Mutating a minibinder against a Reyranella response regulator

The target was a response regulator from Reyranella, with this sequence: MSASLDAKSVLVLEDQFLIALDAEQALRKAGALDVRLASSVSEALRILASFAPEVAVLDFVLGDGTGVDVAQVLTERQVPFAFATGYGDSVPIPANYRHVPVVQKPFGIDDLVLQLNRAMTPAGPNTC

The starting minibinder was: SEREEKRRLLARAVAIAATIGRLIREARRRGNRRAERRFWEIFPYLDRKSVEFAERPSGGAEEFRADLELVLRAVPRVPNQ

The two are predicted to dock like this:
């Protein structure tokens, strides 16, 4: 059973068409029910006006900016997220987001699911 | 129909992208940076051609099929497939 994202709503911010579609297929195989794709910061913000994702994966480097603008909105709405990085990405993640899980593109279904679950789950509560 | 063929060709492009993704992850796992970079260089070409085809109101299937075959020649094949 690959249901660790079972019934979840997910936002994917990814500007490469085929990578976004492959991510959607992987998320649906992992049990996600509502997957919305955005290819730009402005498209992601429009989707967020009417869609309440339970978790997001945000491409950190985009053609016209970074996923940080979307991360700010998601943080304000208390929506967990992971950053995605590609080949050759060199932009450092800002200090206030260093706790955010990172997944490398192209996505393997297991790693994508693992990092999104880490984003949704705080550190172990009884480990002292 | 032309609409069905377009849908099938774009689905094929996604499958090829998934195969390239698997090869990138395998190359990364083995520390083969040269292979990883080579496979990553294929994505922009395949993605651009897929968007151009997807956005056409009609036609272009023969040309796009040729683009996919060009990408496949750059990607190793599993022998028993």
């Amino acid at each position: 059973m690959s249901a660790s994202l079972d019934a979840k709503s997910v936002l994917v911010l990814e500007d490469q068409f085929l990578i976004a579609l492959d991510a959607e297929q992987a998320l649906r195989k992992a049990g996600a029910l509502d997957v919305r794709l955005a290819s730009s910061v402005s498209e992601a913000l429009r989707i967020l006006a009417s869609f309440a994702p339970e978790v997001a994966v945000l491409d950190f480097v985009l053609g016209d900016g970074t996923g940080v603008d979307v991360a700010q909105v998601l943080t304000e709405r208390q929506v967990p997220f992971a950053f995605a990085t590609g080949y050759g990405d060199s932009v450092p993640i800002p200090a206030n987001y260093r706790h955010v899980p990172v997944v490398q593109k192209p996505f393997g279904i297991d790693d994508l699911v693992l990092q999104l679950n880490r984003a949704m789950t705080p550190a172990g509560p009884n480990t002292c | 129909s032309e609409r069905e063929e377009k849908r099938r060709l774009l689905a094929r492009a996604v499958a090829i992208a998934a195969t390239i993704g698997r090869l990138i992850r395998e190359a990364r796992r083995r520390g083969n940076r040269r292979a990883e970079r080579r496979f990553w260089e294929i994505f922009p070409y395949l993605d651009r051609k897929s968007v151009e085809f997807a956005e056409r109101p009609s036609g272009g299937a023969e040309e796009f099929r040729a683009d996919l075959e060009l990408v496949l020649r750059a990607v190793p094949r599993v022998p028993n497939q």

Every structure and effect described here came from computational prediction of the interface, not from measurement.

The first candidate combined the binder mutations R25→E, E36→R and S50→R, and it ranked worse than the start. In the binder's first helix, R25 had hydrogen-bonded to the backbone of target F107. In the second helix, E36 had rested against target Y87, and S50 against target F17 and L18. Glutamate cannot donate a hydrogen bond as arginine does, which may have mattered, but the candidate could not be placed reliably on the target and no single mutation could be blamed. The start remained the working design.

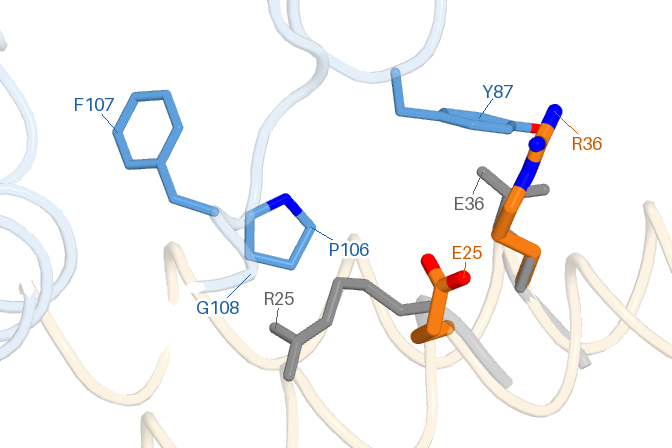
R25→E and E36→R laid onto the earlier pose, with old side chains in gray, new ones in orange, and target Y87, P106, F107 and G108 in blue. Only one of the repeated predictions is pictured each time, with dashes for its possible hydrogen bonds; some don't hold up in repeat predictions, and the text doesn't count them.

W40→F, tried alone, also ranked worse. From the second helix, the tryptophan had spanned two target loops, touching G86 and Y87 in one and K105 and P106 in the other. The mutant's binding position was uncertain, but a reasonable inference is that phenylalanine, though still aromatic, was too small to bridge them.

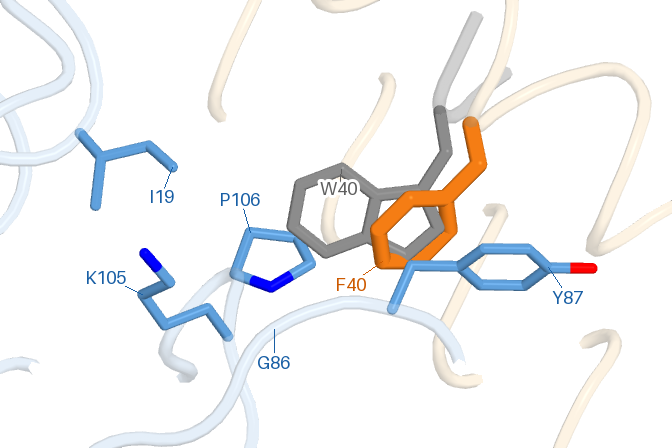
W40→F with target I19, G86, Y87, K105 and P106.

Next came G21→F, which was expected to enhance affinity greatly. The glycine, in the first helix, had only grazed target P106, whereas the phenylalanine lay against target L18, I19, D22 and P106. Binder F43 also gained contacts with target Q16 and L18, although binder R28 lost its hydrogen bond to target Q104. The ring appears to have filled a gap between a target helix and the loop carrying P106, burying hydrophobic surface that glycine could not reach. This became the working design.

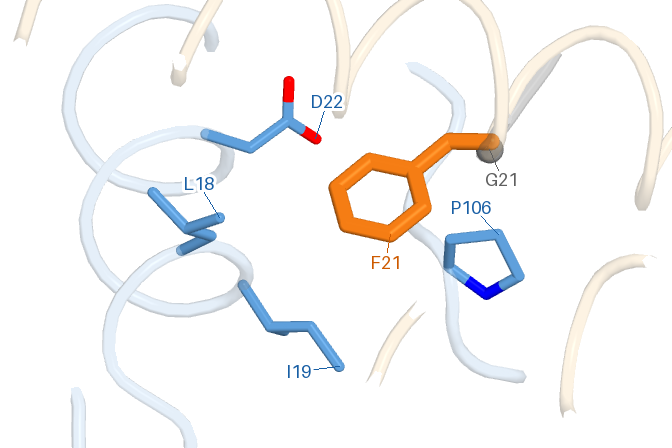
G21→F with target L18, I19, D22 and P106.

A candidate carrying K49→R, S50→Y and P79→L ranked better. Only position 50 touched the target consistently, and there the tyrosine met target F17 and L18, just as the serine had. An aromatic ring plausibly suits those nonpolar side chains better than a small hydroxyl group does. Indirect help from R49 in the binder's second helix or L79 in its third could not be excluded, and all three mutations were carried forward.

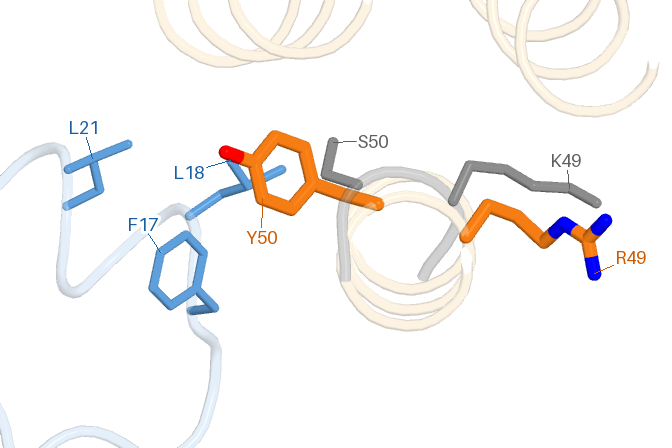
S50→Y and K49→R with target F17, L18 and L21.

Reverting two positions with F21→G and Y50→S was predicted to be severely damaging. No dependable model of the complex emerged. The mutations removed both the ring between target I19 and P106 and the ring against target F17, so lost hydrophobic burial is the likely cause. Binder R49 and L79 were still present and did not make up for it.

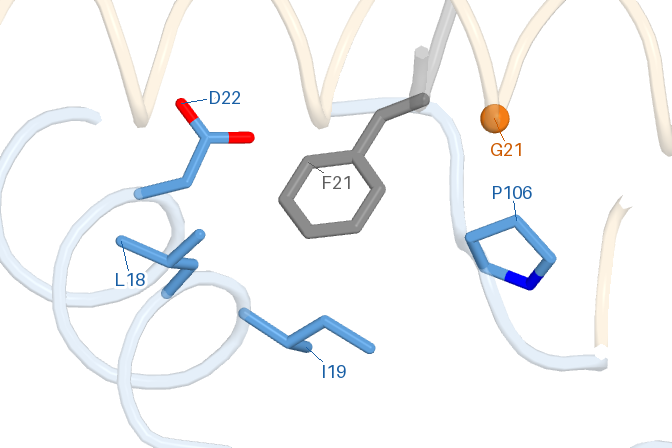
F21→G with target L18, I19, D22 and P106.

When F21→G was paired with P76→G instead, the candidate ranked far worse than the working design. The glycine at 21 again hardly reached target P106. Binder F43 lost target Q16 and L18, and binder V51 lost target F17, while binder W40 picked up target G86. Position 76, in the third helix, had no lasting contact in either form. The emptied space at 21 is the simplest explanation, though added flexibility at 76 may have contributed.

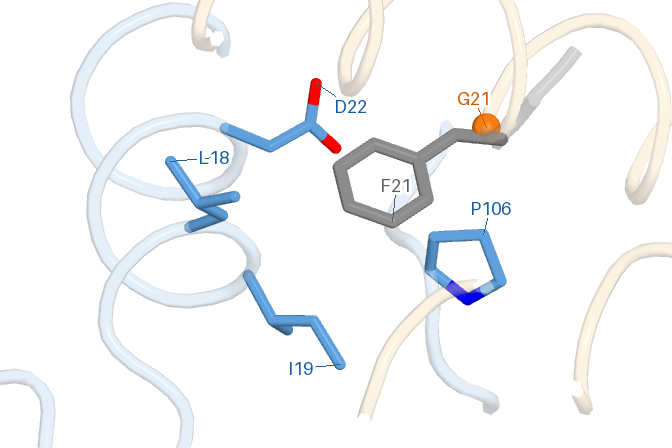
F21→G beside target L18, I19, D22 and P106.

Together, F21→Y, E36→A and F43→Y were expected to reduce affinity sharply. Binder F43, in the second helix, had shared target L18 and I19 with binder F21, so both new hydroxyls were added next to nonpolar surface, where burying them without a partner would be costly. The alanine also shortened a side chain that had touched target Y87. With no trustworthy placement of the candidate, these explanations stayed tentative.

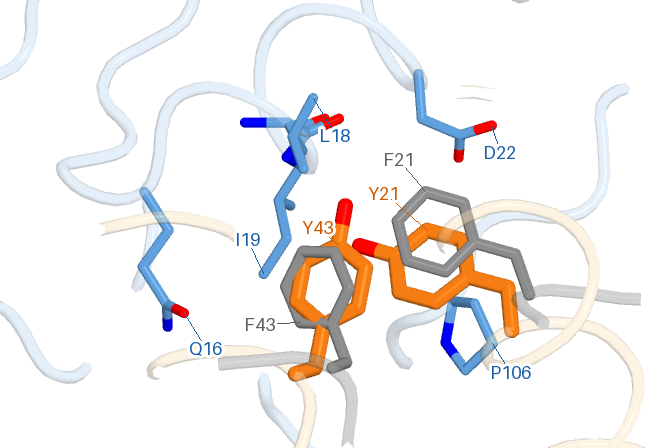
F21→Y and F43→Y with target Q16, L18, I19, D22 and P106.

The combination of F21→W, R37→L and Y50→D ranked far worse. Its binding geometry was unresolved, leaving only the old contacts to reason from. Tryptophan may have been too bulky for the space phenylalanine occupied, leucine may not have reached target Y87 as arginine had, and aspartate brought a charge to a position facing target F17 and L18.

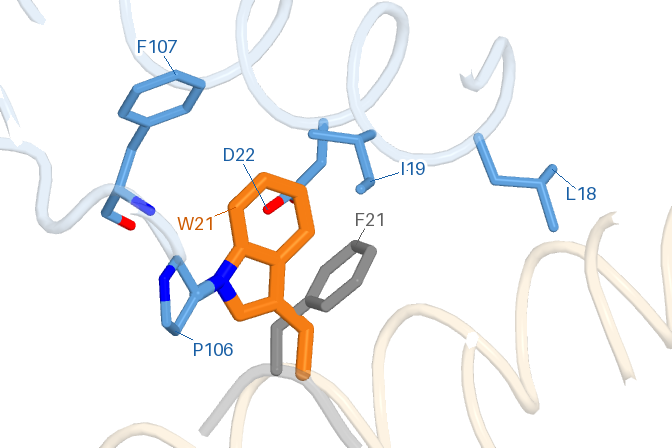
F21→W with target L18, I19, D22, P106 and F107.

E36→I with W40→K was predicted to be damaging. The isoleucine kept the contact with target Y87, and the lysine both touched that tyrosine and formed a salt bridge with target D89. However, the tryptophan's contacts with target I19, K105 and P106 were gone, and binder R37 came away from target Y87. A new charge pair apparently could not replace a broad ring, which agreed with the result for W40→F.

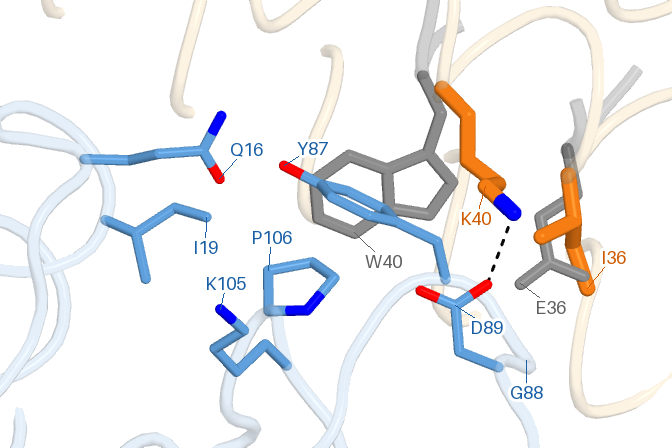
W40→K and E36→I with target I19, Y87, D89, K105 and P106.

For F21→R with E36→A, a large drop in affinity was expected. The prediction did not settle on a bound arrangement. Target D22 might look like a partner for arginine, but the rest of the site, target L18, I19 and P106, is nonpolar and probably a poor home for a charge. Any cost of trimming binder E36 away from target Y87 could not be separated out.

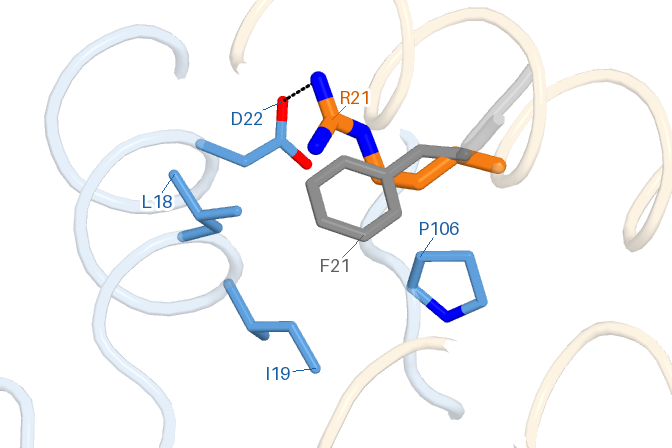
F21→R with target L18, I19, D22 and P106.

The single mutation F43→E ranked far worse. Phenylalanine had contacted target Q16, L18 and I19, and glutamate kept only I19. Binder R25 also stopped resting against target F107. Since nothing else was mutated, the loss traced to position 43, most likely because a carboxylate covered less of the hydrophobic patch and was costly to pull out of water.

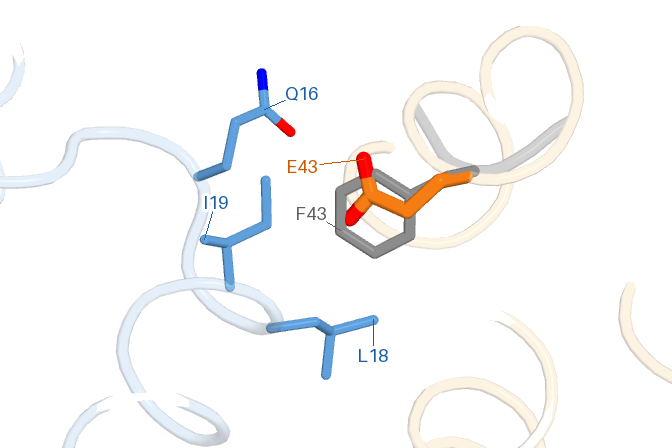
F43→E with target Q16, L18 and I19.

Two mutations in the second helix, P44→N and A54→K, were predicted to be advantageous. The proline had only brushed target Q16, whereas the asparagine hydrogen-bonded to it. The lysine reached target F17, which the alanine had not, presumably using the nonpolar stretch of its long side chain. In exchange, binder F43 lost its contact with target Q16, and binder V51 largely withdrew from target F17. Removing a proline may also have steadied the helix. Neither mutation was tested alone, and both entered the working design.

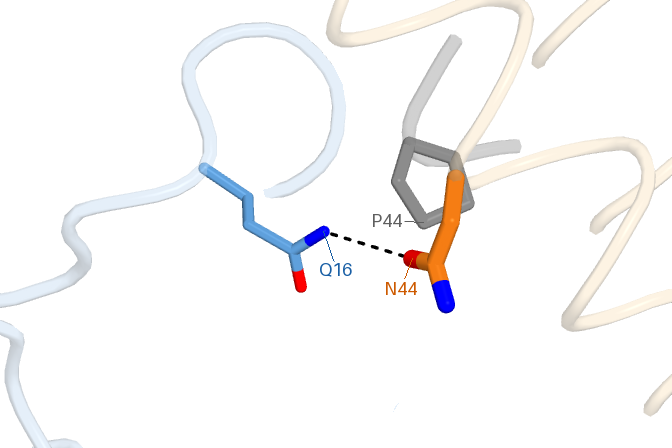
P44→N with target Q16.

Against that design, V14→P, R28→K and V51→I ranked worse. The proline kept the valine's contact with target L21 and added target L18, and the isoleucine reached target F17. The lysine, though, only skimmed target Q104 and K105, where arginine had leaned on the former and hydrogen-bonded to the backbone of the latter. Binder R25 also lost its packing against target F107. Those losses, or the strain of a proline in the first helix, may have outweighed the added contacts.

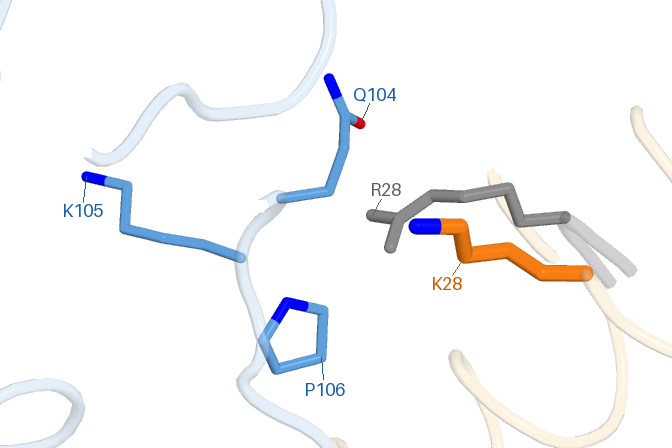
R28→K with target Q104, K105 and P106.

V14→T plus K54→E was expected to reduce affinity. Valine had sat against target L21, while the similarly shaped but more polar threonine made only glancing contact with target L18 and L21. The glutamate did not keep the lysine's contact with target F17, and binder R25 lost target P106. Both mutations thinned the coverage of the target helix, so either could have been responsible.

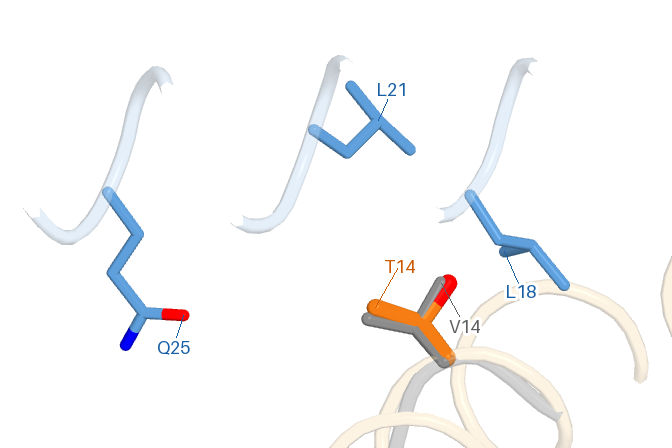
V14→T with target L18, L21 and Q25.

A candidate with F21→I, E36→Y and D47→L ranked far worse. It could not be positioned with any certainty. Binder D47 had touched target Q16 and hydrogen-bonded to the backbone of target L18, near the start of a helix, where exposed amide groups suit an aspartate. Leucine cannot make that bond. The branched isoleucine may also have filled the space at 21 less well than a flat ring, and the effect of a tyrosine next to target Y87 was unknown.

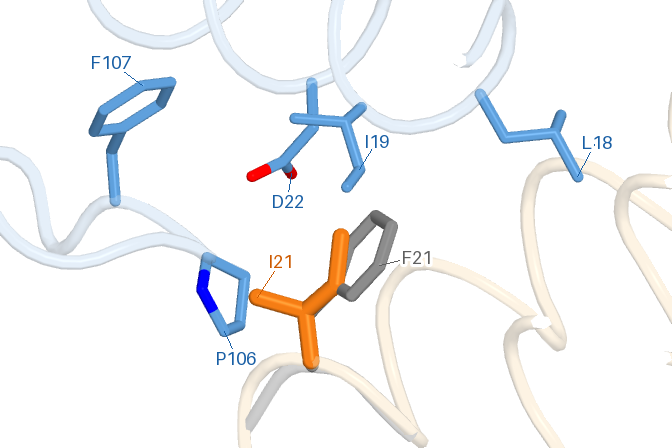
F21→I laid onto the earlier pose, with target L18, I19, D22, P106 and F107.

Introducing A17→R and R37→I was predicted to be highly damaging. The arginine, in the first helix, kept the alanine's contact with target L18, hydrogen-bonded to that residue's backbone and formed a salt bridge with target D22. Meanwhile, binder F21 lost target L18, binder R25 lost both its hydrogen bond and its packing with target F107, and the isoleucine scarcely reached target Y87. The long arginine may have won its contacts by displacing more useful ones, although the mutation at 37 could share the blame.

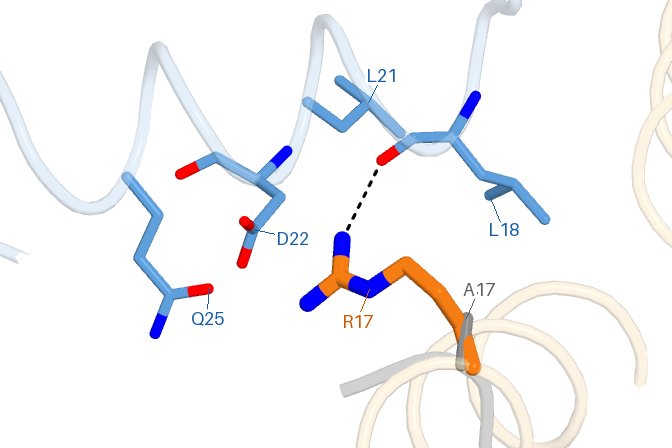
A17→R with target L18, L21, D22 and Q25.

Y45→F was predicted to be tolerated, ranking about level with the working design. Neither ring at this position in the second helix made a persistent contact with the target, so the hydroxyl probably mattered little to the interface. The mutation was not kept.

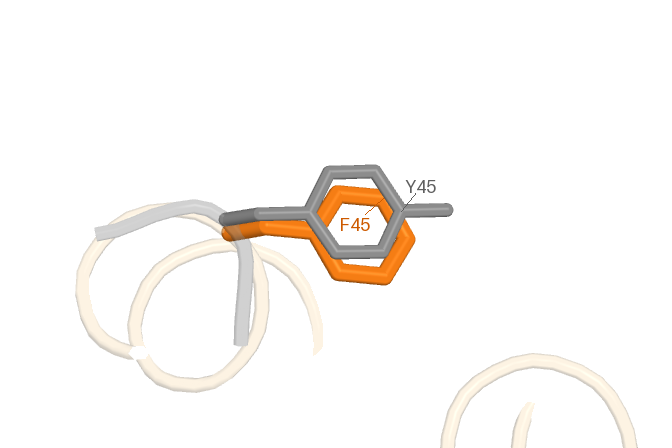
Y45→F, with no target residue close enough to be drawn.

The best design overall carried G21→F, P44→N, K49→R, S50→Y, A54→K and P79→L. It ranked far better than the start, and its interface was predicted with confidence. Its sequence was: SEREEKRRLLARAVAIAATIFRLIREARRRGNRRAERRFWEIFNYLDRRYVEFKERPSGGAEEFRADLELVLRAVPRVLNQ

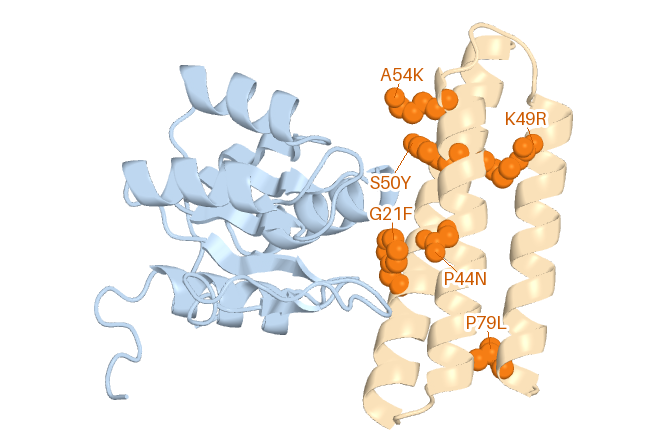
The final complex, with the target in pale blue, the binder in pale orange and the side chains that differ from the start as orange spheres.

Above all, the predictions favored a binder that covered the target's nonpolar F17, L18, I19 and P106 with aromatic side chains. The clearest case was phenylalanine at binder position 21. Every candidate that replaced it, whether with glycine, tyrosine, tryptophan, arginine or isoleucine, ranked far worse, although each carried other mutations too. Single mutations also supported tryptophan at 40, bridging target Y87 and P106, and phenylalanine at 43. Tyrosine at 50, asparagine at 44 and lysine at 54 were favored as members of groups.

Around that core, the better-ranked designs kept small nonpolar residues at binder positions 14 and 17, along with R25, R28 and D47, which hydrogen-bonded to the target's backbone. The predictions argued against shrinking the core rings, putting charges on the hydrophobic patch, or giving up existing packing for a salt bridge to target D22 or D89.